Biochemist: The most distinctive residue at this site is a glycine that follows a proline, in a loop with its backbone open to hydrogen bonding. The target is ribonuclease VapC from Alphaproteobacteria: MTHILDTNIAIHLRDGDPLVTSKATALEGPVLLSIISRVELEGGVYRESSEAGGRRARLDAMLRALPVLDFDREAADAYRTIIETAGYSRRKILDRMIAAQALVHRAALVTRNAADFQDIPGLILVEW

The starting antibody Fv is: VH: DVQLQESGPSLVKPSQTLSLTCSVTGDSISSRNWSWIRKFPGNRLEYMGFVTYSGKTKYNPSLKSRISITRDTSKNQYYLDLNSVTTEDTATYYCANFPPVYWGQGTLVTVSA VL: DIVLTQSPATLSVTPGNSVSLSCRASQSIEQNLHWYQQKSHESPRLLIKYASQSESGIPSRFSGSGSGTDFTLSINSVETEDFGMYFCQQRLTWYLTFGGGTKLEIK

A model of the two together, with the target as the first chain:
């Protein structure tokens, strides 16, 4: 089964969290990063100047190791279906774009907060 | 913790409207989606529908001409109205979040002349 | 409608023995299946989510398997507290449907 990481999981994986790294290594099948998560990770590289060099290097290593999934028209159509069912929320746009990609690709979404995604029918969650 | 409690009449006459209230504590109803589910005699469960945190509704197609789910955010309550009931609507009615993880205790509603 | 067919309708077991409960979907639902337990006079309790993932706090003797159309709930070494109704529920769509249930009772 294909897995897509939510942004929080991706941050912990970039930072070498031992539990997250162990669980990610144990996943069967492809592990993907959303372009949405990459955009958020790029912004996070420069949040604190003293950490930027280390964060840059770790993000670059992650981007070499994990395929990055683009957000396309099919994902946008899936996003429409999500908001038709669950209702529009500006605060949830980015998370729901990642969920839309998971639906299109029949992938499980890996998250530490399943409550944020449970209202999306057809979405398979893996909660760490 | 989120807690849900159903309230309303236990007996309703055929052709009347069944009206139930779900009181929610431990969270704002504007932060989640909320469901009504019923269990018939014989243990068959039927999903009735939900209202979203933004006020949108989705209803079971078999009920859509008879069902209304509404809410009052100032009272932290949401409601079920089921019109034109028959004896076949006799069931235990549950409120729950969507998808159902937190459930109320259930309230038995009997439809009888 | 996605129809879920549970079998058997009733399952009698001596505590300590293991059992399997079946749920079959009328169309593929992938892994979009949850299992609930309901004891007398209680509300349903979520046991297994996404076919095979245990809900927090659920005893390890409960496990789920399957995908597509055929699903199984297994209970290793049934305990007296496990008797009651077991329901499967699909969540492929917003229009949730439930199986007819399996009653687990003491032999």
């Amino acid at each position: 089964m294909t897995h897509i990481l939510d942004t929080n999981i991706a941050i912990h994986l970039r930072d070498g969290d031992p539990l997250v790294t162990s669980k990610a290594t144990a996943l069967e099948g492809p592990v993907l990063l959303s372009i949405i998560s990459r955009v958020e990770l790029e912004g996070g590289v420069y949040r604190e100047s003293s950490e930027a060099g280390g964060r840059r290097a770790r993000l670059d290593a992650m981007l070499r190791a994990l395929p990055v999934l683009d957000f396309d028209r099919e994902a946008a159509d899936a996003y429409r279906t999500i908001i038709e069912t669950a209702g529009y929320s500006r605060r949830k746009i980015l998370d729901r774009m990642i969920a839309a990609q998971a639906l299109v690709h029949r992938a499980a979404l890996v998250t530490r907060n399943a409550a944020d995604f449970q209202d999306i029918p057809g979405l398979i969650l893996v909660e760490w | 913790d989120v807690q849900l409690q159903e309230s309303g009449p236990s007996l309703v006459k055929p052709s009347q409207t069944l009206s139930l209230t779900c009181s929610v504590t431990g969270d704002s109803i504007s932060s989640r989606n909320w469901s009504w589910i019923r269990k018939f005699p014989g243990n068959r469960l039927e999903y009735m529908g939900f209202v979203t945190y933004s006020g949108k509704t989705k209803y079971n197609p078999s009920l859509k001409s008879r069902i209304s789910i509404t809410r009052d955010t100032s009272k932290n309550q949401y409601y079920l109205d089921l019109n034109s009931v028959t004896t076949e609507d006799t069931a235990t009615y549950y409120c729950a979040n969507f998808p159902p993880v937190y459930w109320g205790q259930g309230t038995l509603v009997t439809v009888s002349a | 409608d996605i129809v879920l067919t549970q079998s058997p309708a009733t399952l009698s077991v001596t505590p300590g023995n293991s059992v399997s409960l079946s749920c079959r979907a009328s169309q593929s639902i992938e892994q979009n299946l949850h299992w609930y337990q309901q004891k007398s006079h209680e509300s349903p309790r979520l046991l297994i989510k996404y076919a095979s993932q245990s809900e927090s706090g659920i005893p390890s003797r409960f496990s789920g398997s399957g995908s597509g159309t055929d699903f199984t709930l297994s209970i290793n070494s049934v305990e007296t507290e496990d008797f009651g109704m077991y329901f499967c529920q699909q969540r492929l769509t917003w229009y949730l449907t439930f199986g007819g249930g399996t009653k687990l009772e003491i032999k």

Structural biologist: Both the structures and the verdicts on whether binding rises, falls or holds are computed, not measured. Numbering is sequential along each chain, and antibody residues carry VH or VL.

Biochemist: Take VL R91V+L92H, in CDR-L3. Both original residues make backbone hydrogen bonds with that glycine, target G122, and the arginine also bonds to the backbone of Q118, I120 and L123. Is this an improvement?

Structural biologist: No, a large predicted regression, with no reliable pose. Valine cannot replace arginine's side-chain bonds, though histidine may share the blame.

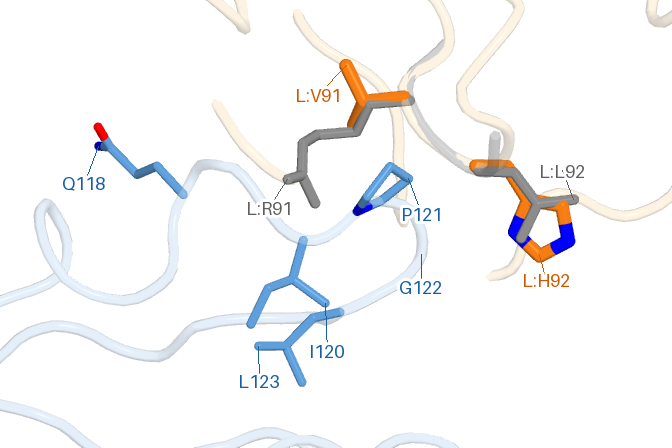
VL R91V+L92H beside target Q118 and I120 to L123, with old side chains gray, new ones orange and target residues blue. Dashes in these pictures mark polar contacts in a single prediction; the text goes by what most predictions agree on, which may be fewer bonds.

Biochemist: VL W94, in the same loop, only grazes target T85 and P121. Is W94L a worse binder than the starting design?

Structural biologist: Yes, far worse in the prediction, and its placement is uncertain. Such light contacts don't explain that; perhaps tryptophan supports the loop's shape.

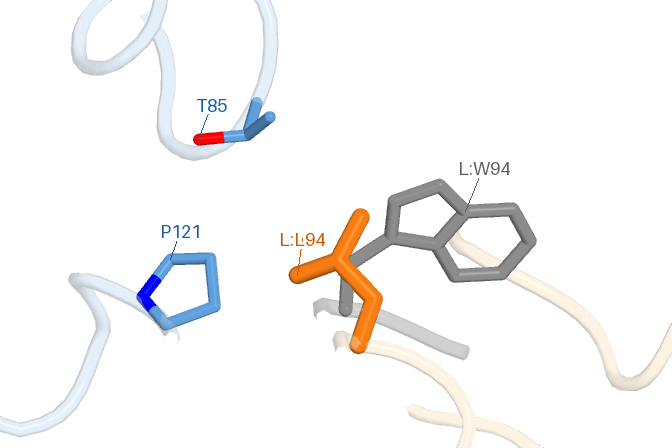
VL W94L near target T85 and P121.

Biochemist: VH T52, in CDR-H2, brushes target T85 to G87, while VH P99, in CDR-H3, rests against Q118 and D119. Is T52A+P99D harmful or helpful?

Structural biologist: Very harmful, as modelled, leaving no convincing complex. Aspartate near target D119 may be repelled, but the two substitutions aren't separated.

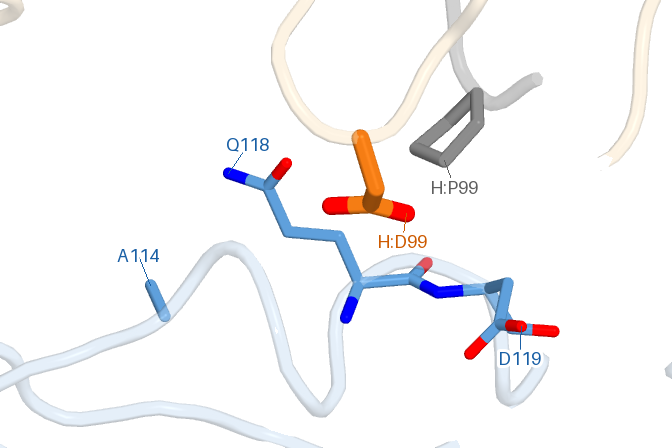
VH P99D near target Q118 and D119.

Biochemist: VH N33, in CDR-H1, hydrogen-bonds to target D119. Would you expect N33S to help engagement?

Structural biologist: Yes, it should help, and this becomes the best design so far. Serine merely skims target A86 here, so contacts don't explain the gain. A smaller side chain may fit more easily.

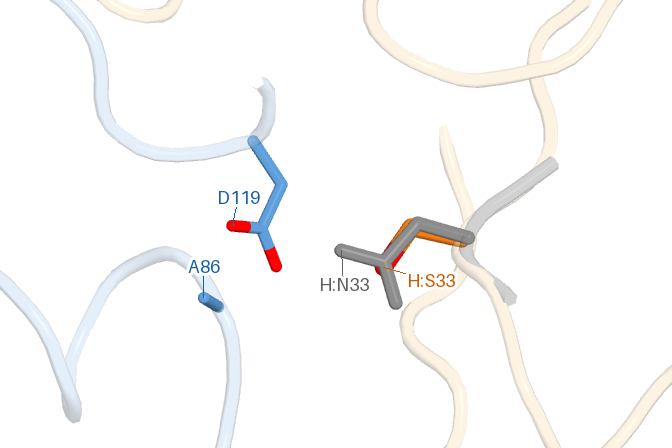
VH N33S with target A86 and D119.

Biochemist: VL Y50, in CDR-L2, lies against target I124 and L125, and VL T93 just reaches P121. What does Y50M+T93I do to binding?

Structural biologist: It greatly weakens predicted binding, and no pose is dependable. A flat ring may cover that hydrophobic stretch better than flexible methionine, although isoleucine could also be responsible.

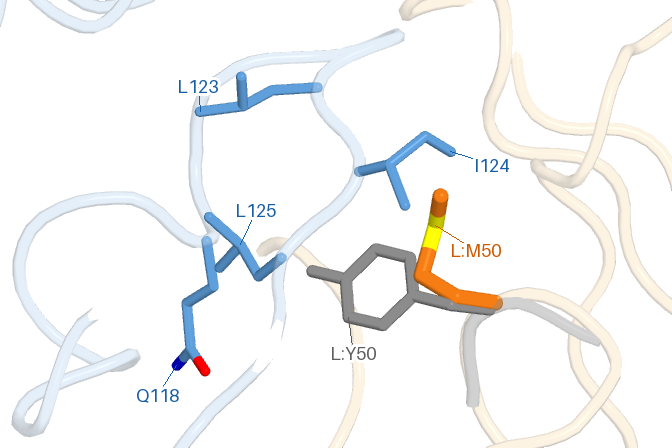
VL Y50M beside target I124 and L125.

Biochemist: Does VL R91L alone, replacing the arginine that bonds to the target's loop backbone, improve matters?

Structural biologist: No, the predicted regression is large, without a trustworthy pose. This mutant isolates the arginine. Leucine offers bulk but no side-chain donors, which the backbone carbonyls probably need.

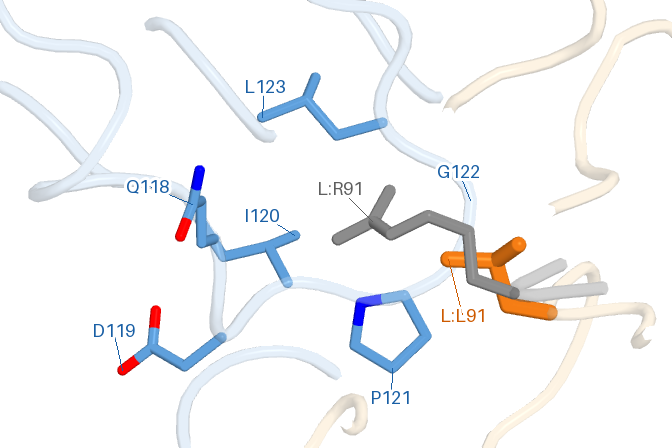
VL R91L facing target Q118 to L123.

Biochemist: VH F98E+VL R91K changes that arginine and a CDR-H3 phenylalanine lightly touching target D119 and P121. Is it worse than the best design so far?

Structural biologist: Yes, it is predicted to bind much worse, with no settled placement. Lysine keeps the charge but lacks arginine's spread of donors, and glutamate may repel target D119. Either could account for it.

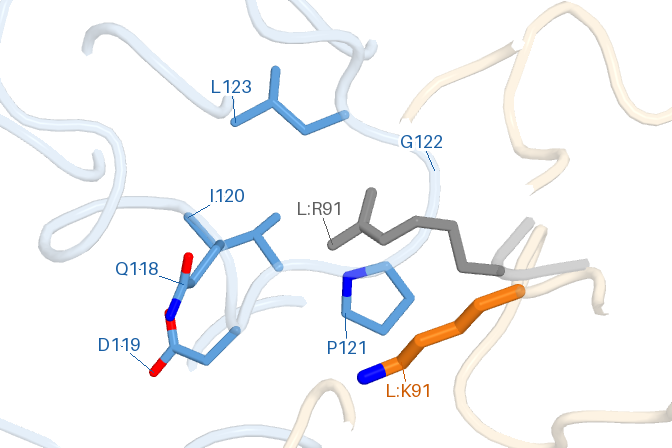
VL R91K facing target Q118 to L123.

Biochemist: And VH P99S, replacing the proline against target Q118 and D119: harmful or helpful?

Structural biologist: Severely harmful, by prediction. Serine contacts target Q118 and bonds to its backbone, while VL R91 loses its own bond there and VL N32 leaves I124. VL E30 gains packing on target R106. In this setting, serine may compete with the arginine.

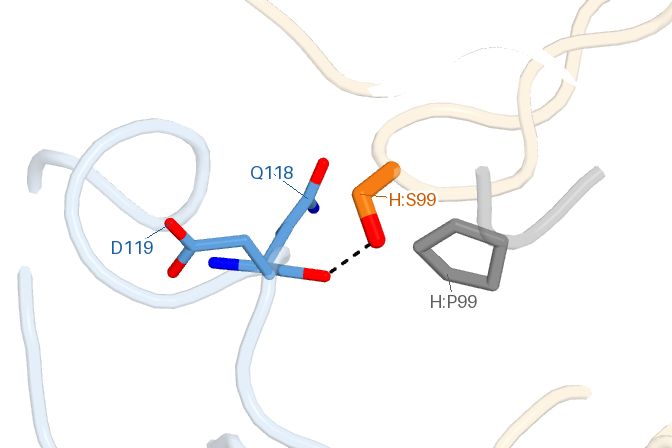
VH P99S with target Q118 and D119.

Biochemist: VH S31 has no persistent target contact, and VH T52 now sits against target A86. Would you expect S31D+T52N to help?

Structural biologist: Yes, it should, and both are carried forward. Asparagine keeps the A86 contact and hydrogen-bonds to the backbone of target T85, while aspartate makes no lasting contact. The added bond is a plausible cause, though neither substitution appears alone.

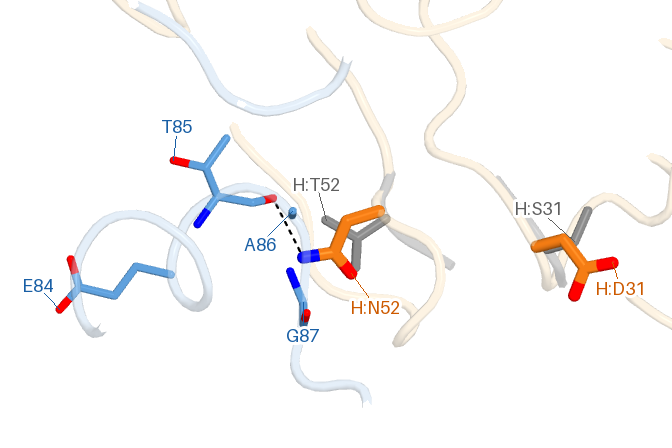
VH S31D+T52N, with target E84 to G87.

Biochemist: VH F50 presses on target T85, and framework residue VL K49 forms a salt bridge with target E127. What does VH F50V+VL K49L do?

Structural biologist: It weakens computed binding. Neither replacement holds a target contact, though VL E30 gains packing on target R106. Valine is presumably too short and leucine cannot pair with glutamate; their shares are unknown.

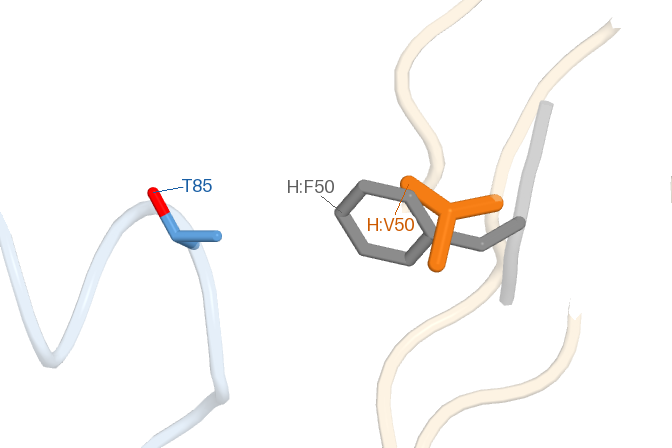
VH F50V near target T85.

Biochemist: VH F98 now packs against target T85, D119 and P121, while VL W94 grazes T85 and P121. Is VH F98L+VL W94L an improvement?

Structural biologist: No, a major predicted regression. VH L98 shifts to target Q118, and VL L94 packs against T85 and P121. VH F50 and N52 leave target T85, while VH N52 and Y53 bond to D119. The interface seems to rearrange without the rings, and W94L is already unfavorable alone.

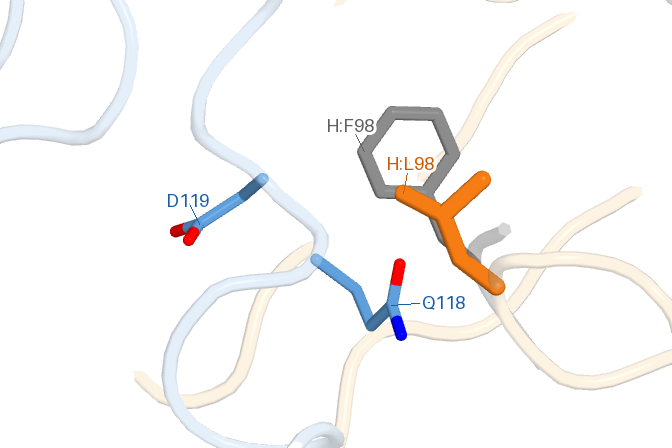
VH F98L near target Q118 and D119.

Biochemist: VH Y53 covers target G87 and S89, bonding to R96 and the G87 backbone. VL N32 bonds to the target G122 backbone and touches I124. Is VH Y53W+VL N32Y a worse binder?

Structural biologist: Yes, predicted to be far worse, with no credible pose. Tryptophan lacks the hydroxyl, and tyrosine may be too bulky beside the glycine; I can't tell which matters more.

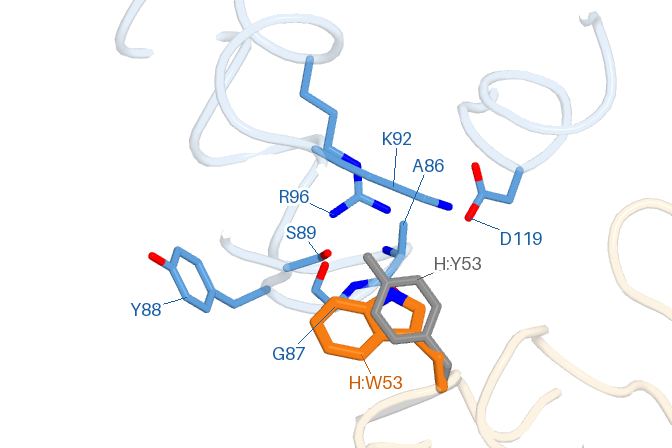
VH Y53W near target G87, S89 and R96.

Biochemist: VH F98L+VL N32A replaces the ring on target T85, D119 and P121 and the amide at G122. Harmful or helpful?

Structural biologist: Strongly harmful in the model. Leucine scarcely reaches target Q118, alanine only brushes I124, and VL R91 loses its bond to the L123 backbone. Together, the smaller side chains probably loosen the hold on this loop.

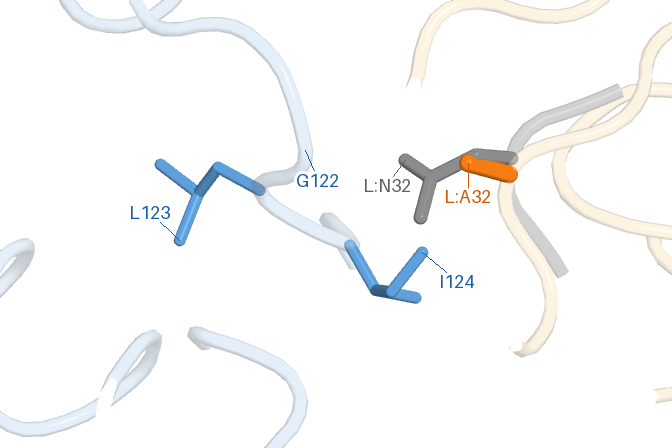
VL N32A beside target G122 to I124.

Biochemist: VH P99 currently rests on target Q118, and VH V101 has no regular target contact. Would you expect P99S+V101Q to help?

Structural biologist: Yes, it should help, and both join the best design so far. Serine hydrogen-bonds to target Q118; glutamine stays out of contact. The VH D31 backbone bonds to target K92, and VH R32 packs on A115, albeit near K92's like charge. VH Y53 loses its bonds to target G87 and R96. Since P99S alone fares badly earlier, its effect apparently depends on V101Q, the intervening S31D+T52N, or both.

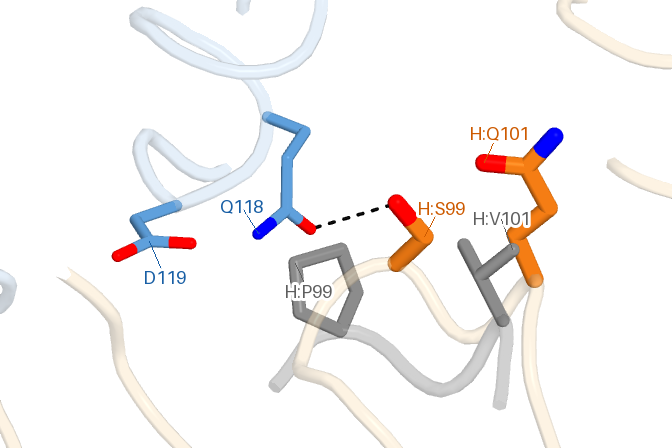
VH P99S+V101Q, with target Q118 and D119.

Biochemist: VH S33 now nestles against target D119, bonding through backbone and side chain, and VL L92 pairs backbones with G122. What does VH S33Y+VL L92Q do?

Structural biologist: It sharply weakens predicted binding. Glutamine keeps the backbone bond. Tyrosine still touches target D119 but bonds instead to the T85 and A86 backbone, and VH D31 and R32 lose their K92 and A115 contacts. Its bulk may displace CDR-H1, though glutamine's effect isn't isolated.

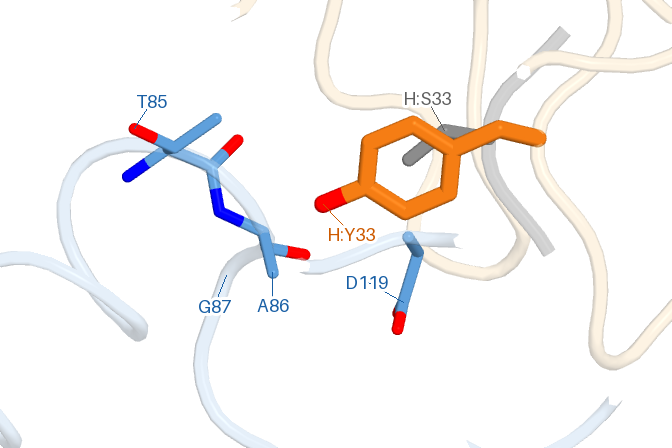
VH S33Y among target T85, A86 and D119.

Biochemist: Which design comes out best overall?

Structural biologist: The one with VH S31D+N33S+T52N+P99S+V101Q and an unchanged VL. Its interface is confidently modelled, and it is predicted to bind far better than the start: VH: DVQLQESGPSLVKPSQTLSLTCSVTGDSISDRSWSWIRKFPGNRLEYMGFVNYSGKTKYNPSLKSRISITRDTSKNQYYLDLNSVTTEDTATYYCANFSPQYWGQGTLVTVSA VL: DIVLTQSPATLSVTPGNSVSLSCRASQSIEQNLHWYQQKSHESPRLLIKYASQSESGIPSRFSGSGSGTDFTLSINSVETEDFGMYFCQQRLTWYLTFGGGTKLEIK

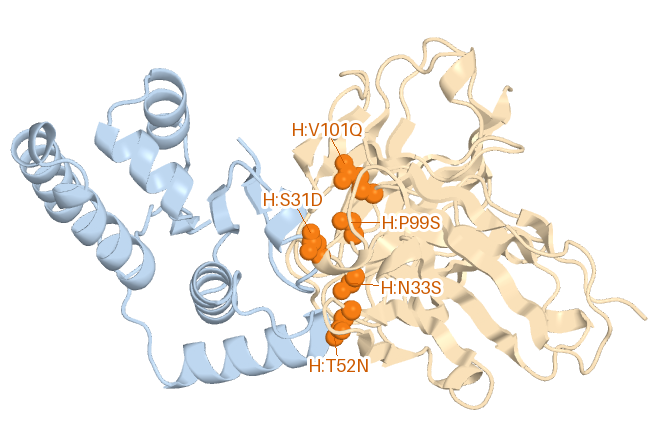
The final complex, with the target pale blue, the binder pale orange and side chains differing from the start as orange spheres.

Biochemist: So what does this target want from a binder?

Structural biologist: The predictions favor hydrogen bonds to the backbone of its Q118 to L123 loop, from arginine at VL 91, asparagine at VL 32 and the main chain of VL 92. They favor small or compact polar residues nearby: VH S33 at target D119, VH N52 at T85 and, only in suitable company, VH S99 at Q118.

Aromatics supply the packing: VH F50 on target T85, VH Y53 on G87 to S89, VH F98 on D119 and P121, and VL Y50 on I124 and L125. Salt bridges join VL E30 to target R106 and VH R32 to target D116.

The clearest things to avoid are a hydrophobic residue at VL 91 and leucine in place of VL W94, despite that tryptophan's sparse contacts. On evidence from paired substitutions only, the predictions also disfavor replacing the other aromatics, adding bulk at VH 33 or VL 32, and putting acids at VH 98 or 99, near target D119.